Biochemist: The target is a phasin from Methanosarcinales, annotated as a polyhydroxyalkanoate synthesis regulator. Its sequence, possibly a single domain, is: MKDVTDITEVMKKVGLFGIGLWALTEEKVQDITDDLIENGEIKKEEGKKFVREVMDEQKKQKEDIEKKISSKVQETLNKADVATKDEVKELKDIISSLEAKIDKLVDSDKEKDL

The starting design is a 70-residue minibinder: SNRTKLEIFMELIAAKRNLYRAISNFLYALSDLGSPGAKERLERAVERVQAASAEINRVGREVEAKRASQ

The two are predicted to dock like this:
């Protein structure tokens, strides 16, 4: 009876975290890698591989999370016999906000230099 | 105490990996609603997401500070 409302309030806290401040775009990773090369911390010939590996990992994790959001949201919605239509809409809105924050972690259109 | 730029950057990558794991665990807890103890597991999962986000912000400030010091 109160379970879905209580859970929705808990889920709202996830939407408040400030992930977007530290988006790692390919441009930022390239800049950091250039700094590392200049400092001698990475060999010059390894720079391209380092950037690729970092970006590939970020893309893979983003894709894995997007798949989980798609599947887990569907599973949660299939339990709608215990939730009102308004509660389902609120859950979808919170999940959409989480998706937007995850998108900012990789390939942000409006990034700041690190 | 005198960490390199590479070490700090790798900490940022690890912090981001941990955030993805925390979000994955949150989604699992969300899909498990209705089971005994599911509410408590969801609450813990939310706390872990918040902690992981705070860690990214902390490490990110260290990355900025290290790069600014040249």

What is the site like?

Structural biologist: It is mostly helical, mixing hydrophobic and charged side chains, and the binder lays two helices against it. Every structure and outcome here is a computed prediction, not a measurement.

Biochemist: How does the binder fare with R17→I + S31→Q?

Structural biologist: It ranks far worse than the start. R17 forms a salt bridge with target E57, and S31 sits against target E75. The variant cannot be placed reliably, so its contacts are unknown and either replacement could be responsible.

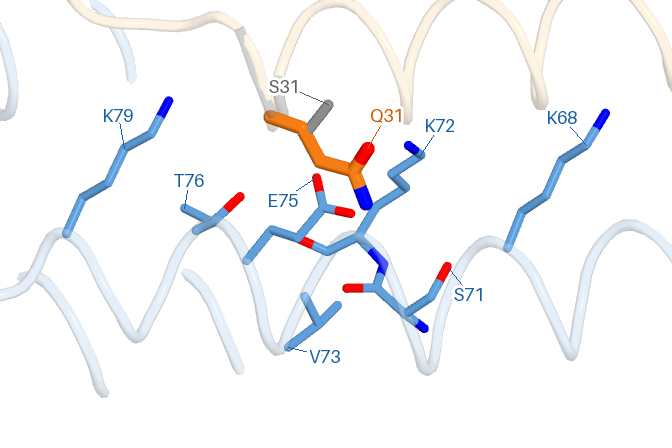
S31→Q overlaid on the earlier pose near target K72, E75 and K79, with the old side chain gray, the new one orange and target residues blue. Only one of the repeated predictions is pictured each time, with dashes for its possible hydrogen bonds; the text follows the consensus of the predictions, so the two can differ.

Biochemist: And R17→L + L42→I?

Structural biologist: This is predicted to destabilize the complex greatly, leaving no dependable pose. Originally L42 touches target V10. Like isoleucine, leucine at 17 cannot pair with target E57, which suggests the charge matters, though neither variant isolates it.

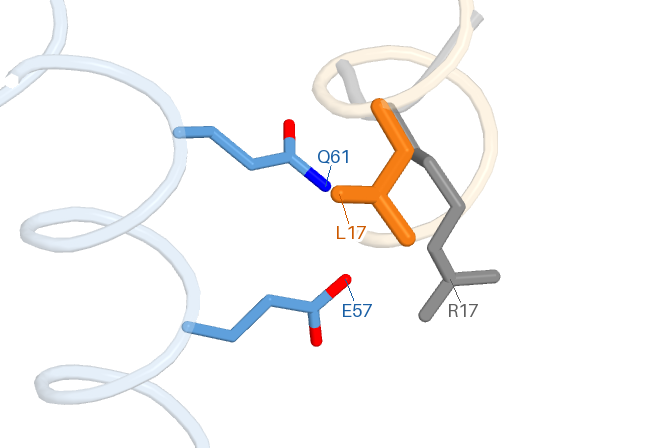
R17→L overlaid on the earlier pose beside target E57 and Q61.

Biochemist: What about F26→I + D32→G?

Structural biologist: The modelled interaction gets much weaker, with no clear placement. F26 covers target M11 and V14, while D32 only grazes target K79. Isoleucine may cover less of that hydrophobic patch, and glycine may loosen the helix.

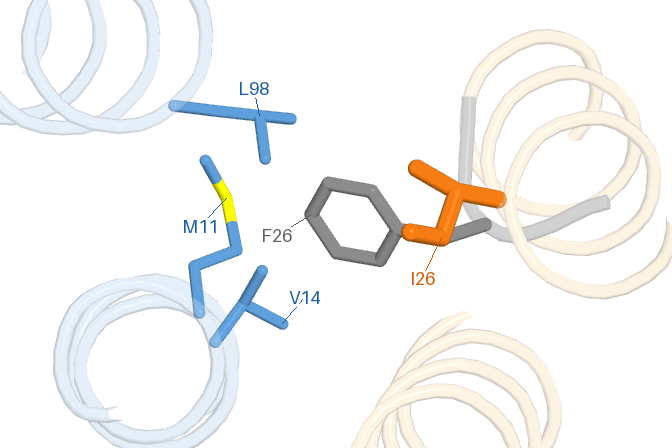
F26→I overlaid on the earlier pose near target M11, V14 and L98.

Biochemist: L30→K + V46→W?

Structural biologist: That also ranks far worse. L30 rests against target M11 and T76, and V46 against target V14. Without a trustworthy new pose, I can only infer that a charge or a bulky ring fits these largely nonpolar spots poorly.

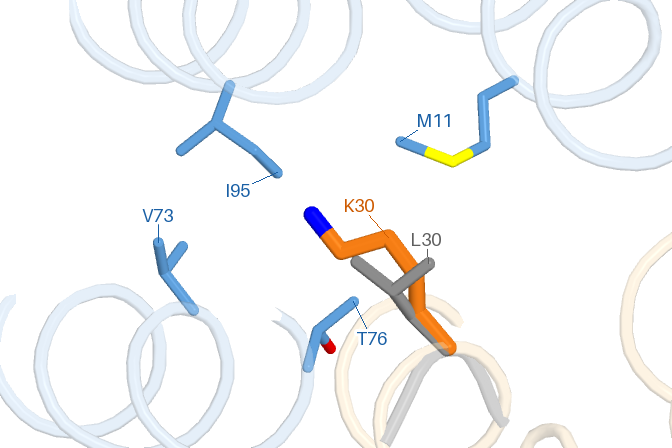
L30→K overlaid on the earlier pose near target M11 and T76.

Biochemist: What does I23→M + K39→L do?

Structural biologist: The ranking is essentially unchanged, so the start remains the incumbent. Position 23 keeps target I65 but exchanges L98 and I102 for G15. Position 39 trades a salt bridge with target D6 for contact with target E90 and L91. Gains and losses may cancel.

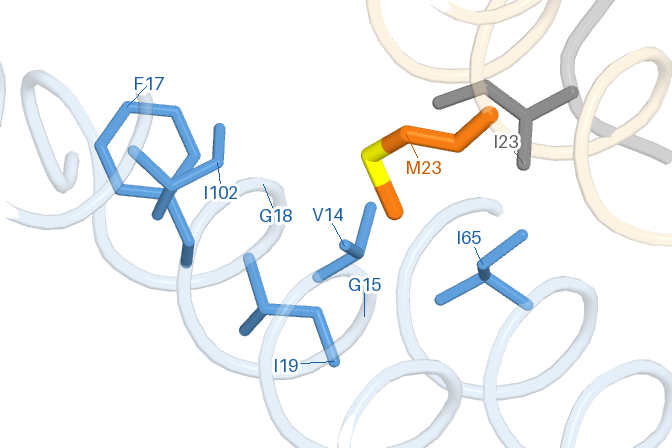
I23→M among target G15, I65 and I102.

Biochemist: And N2→S + Y20→N?

Structural biologist: The modelled interaction becomes far weaker, and the pose is uncertain. N2 has no stable partner, whereas Y20 lies against target Q61, K62, I65 and I102. Losing that broad ring is the likelier cause.

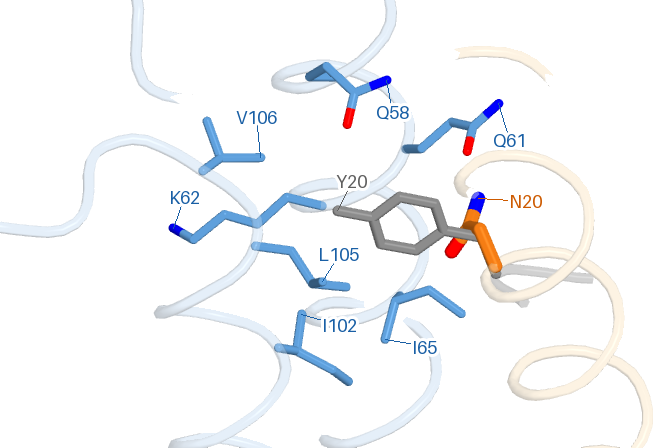
Y20→N overlaid on the earlier pose near target Q61, K62, I65 and I102.

Biochemist: How about Y28→D + Q50→D?

Structural biologist: The pair is predicted to stabilize the complex, and this variant becomes the incumbent. Y28 leans on target K72, while D28 forms salt bridges with both K68 and K72. Position 50 goes from grazing target K13 to contacting target F17. A carboxylate between two lysines is an appealing explanation, but either replacement may contribute.

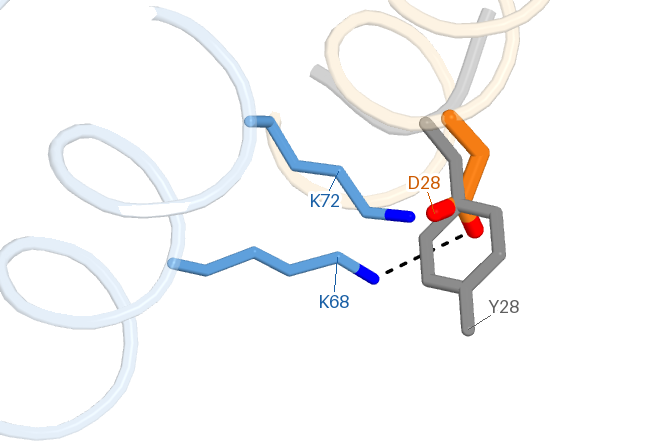
Y28→D beside target K68 and K72.

Biochemist: On that background, L6→I + F9→Y?

Structural biologist: It ranks far worse, and the binder sits differently. L6 contacts target L36, E41 and F50, but I6 makes only glancing contacts. F9 occupies a hydrophobic cluster including target L24, I32, F50 and V54. Y9 instead meets target K28 and I32 and hydrogen-bonds to D31. The cluster may disfavor a hydroxyl, or branching at 6 may spoil the fit.

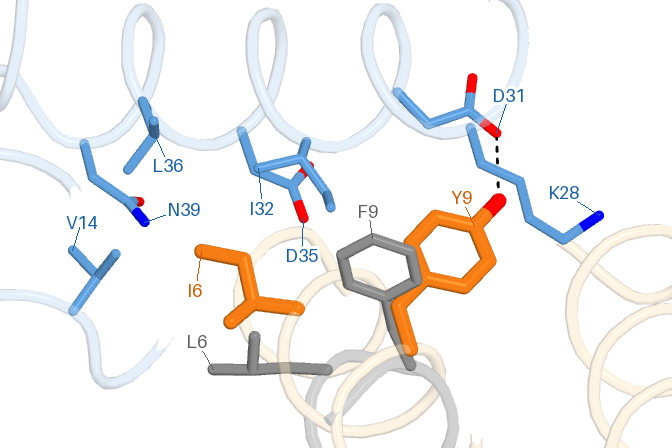
L6→I + F9→Y near target K28, D31, I32 and L36, with the old binder overlaid on the new pose.

Biochemist: What about F9→L + V46→A?

Structural biologist: The modelled interaction gets weaker. L9 retains target I32 and F50 but loses L24, V29 and V54. A46 keeps target V14 but loses K13 and F17. Hydrogen bonds to target E41 also disappear, despite some new contacts elsewhere. The smaller side chains probably fill their spaces less well.

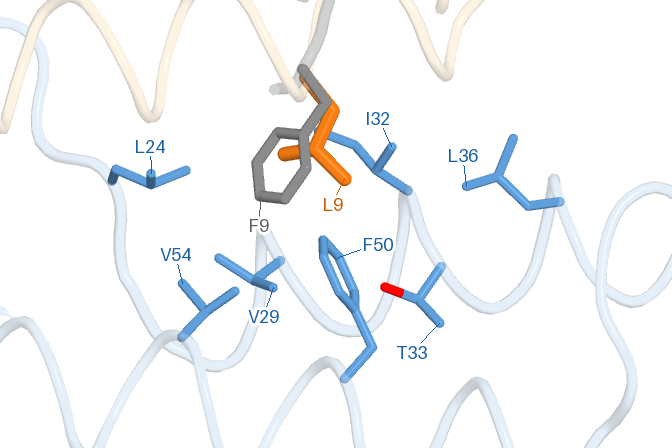
F9→L among target L24, V29, I32, F50 and V54.

Biochemist: Y20→F + N57→F?

Structural biologist: Together they are predicted to destabilize the complex. F20 keeps target Q61, I65 and L105 but loses K62 and I102. F57 settles against target L21 and W22, which N57 only skims, while binder R67 approaches the like-charged target K28. Lost contacts and repulsion may outweigh the gain.

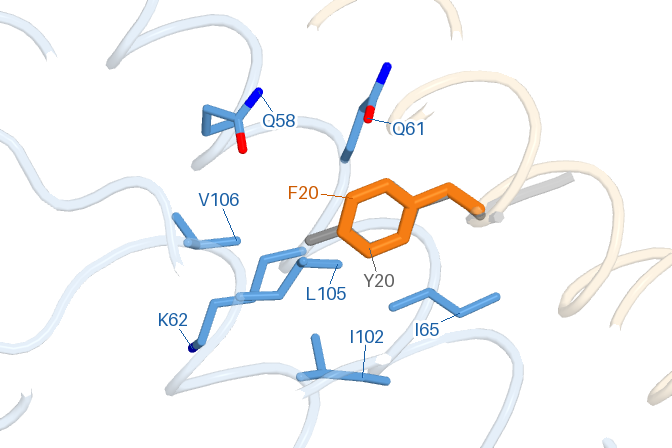
Y20→F near target Q61, K62, I65 and I102.

Biochemist: And I13→F alone?

Structural biologist: It ranks far worse. I13 lightly touches target L24, V54, E57 and Q58, and the variant has no credible placement. Presumably that gap cannot accommodate an aromatic ring.

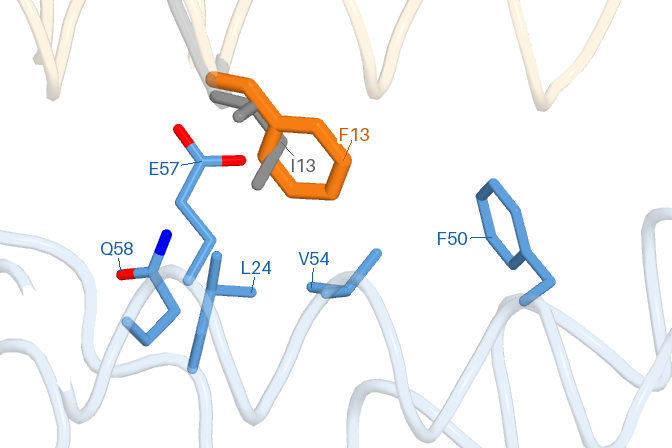
I13→F overlaid on the earlier pose near target L24, V54, E57 and Q58.

Biochemist: And K5→L alone?

Structural biologist: The modelled interaction gets stronger, so L5 joins D28 and D50 in the incumbent. It preserves the backbone hydrogen bond to target E41 and adds contact with target L36, plausibly extending the hydrophobic surface beside binder L6. Elsewhere, binder E64 gains a salt bridge with target K28, while binder K16 loses its hydrogen bond to target L105.

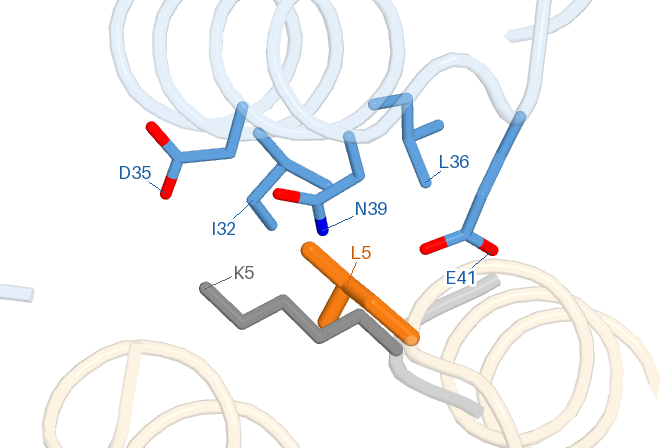
K5→L beside target L36 and E41.

Biochemist: What does D50→N do?

Structural biologist: It ranks about level, and the incumbent stays. D50 now has no steady partner, whereas N50 hydrogen-bonds to the backbone of target K13 and G15. Those bonds may merely replace bonds to water.

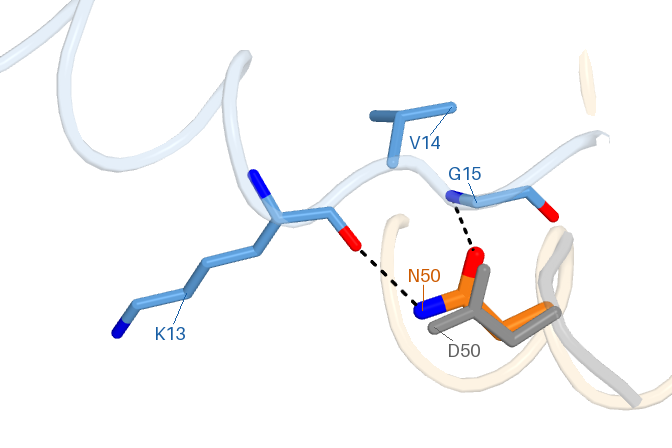
D50→N near target K13, V14 and G15.

Biochemist: How about I13→L + D50→Q?

Structural biologist: This variant ranks better and becomes the incumbent. L13 rests against target V54, which I13 only brushes, and the restored Q50 skims target K101. The pose shifts, bringing binder L27 and L30 against target M11. Leucine's shape may suit a gap too tight for phenylalanine, although its effect is not isolated.

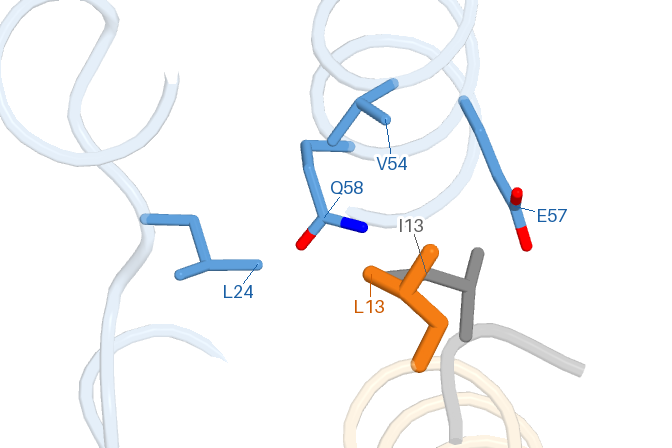
I13→L among target L24, V54, E57 and Q58.

Biochemist: F9→D + S31→K?

Structural biologist: These are predicted to destabilize the complex severely, and no reliable pose emerges. Aspartate would put a charge in the hydrophobic cluster around F9. S31 contacts target K72 and K79, which could repel a lysine.

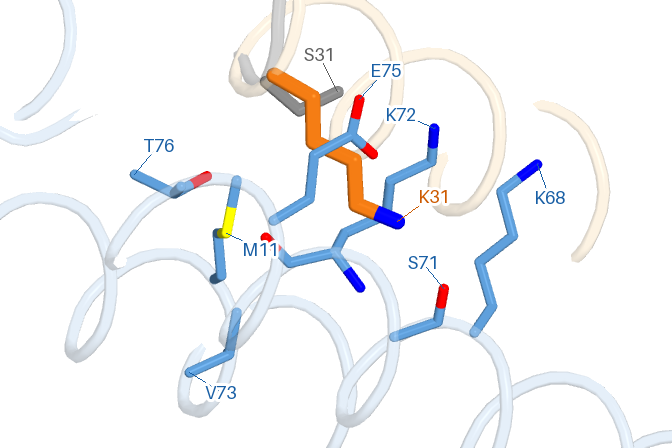
S31→K overlaid on the earlier pose near target K68, K72 and E75.

Biochemist: And L12→I + Y20→G?

Structural biologist: The variant ranks worse. Position 12 goes from grazing target L24 to contacting target L114. Y20 lies against target Q61 and I65, but G20 hardly reaches I65. The missing ring probably costs contact, though the contacts don't explain why the earlier N20 variant suffers more.

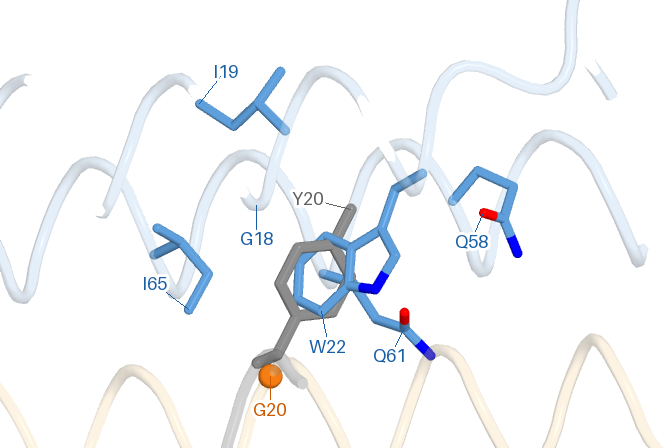
Y20→G near target Q61 and I65.

Biochemist: Which design comes out best overall?

Structural biologist: The one carrying K5→L + I13→L + Y28→D, with position 50 back to glutamine. It ranks far better than the start, and its interface is predicted with confidence.

Its sequence is: SNRTLLEIFMELLAAKRNLYRAISNFLDALSDLGSPGAKERLERAVERVQAASAEINRVGREVEAKRASQ

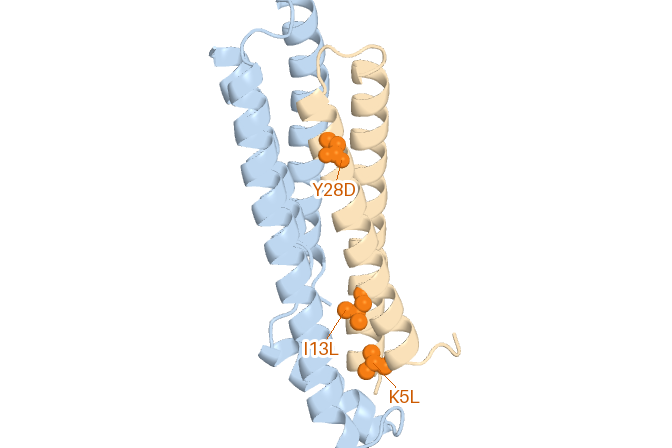
The final complex, with the target pale blue, the binder pale orange and the changed side chains L5, L13 and D28 as orange spheres.

Biochemist: So what does this target want from a binder?

Structural biologist: The predictions favor a hydrophobic face along the first helix. That means leucines at 5 and 6 against target L36, phenylalanine at 9 among target L24, I32, F50 and V54, and leucine at 13 beside V54. Tyrosine at 20 covers target Q61 and I65, while binder F26, L27 and L30 meet the patch around target V10, M11 and V14.

They also favor complementary charges alongside that face: binder R17 with target E57, and binder D28 with target K68 and K72. On the second helix, I56 and N57 meet target W22, while E64 and R67 pair with target K28 and D35. Position 50 seems tolerant of polar side chains.

The clearest thing to avoid is phenylalanine at 13. With less certainty, because the replacements come in pairs, the predictions also disfavor a smaller or more polar residue at 9, an aliphatic one at 17, losing Y20 or F26, and lysine at 30 or 31.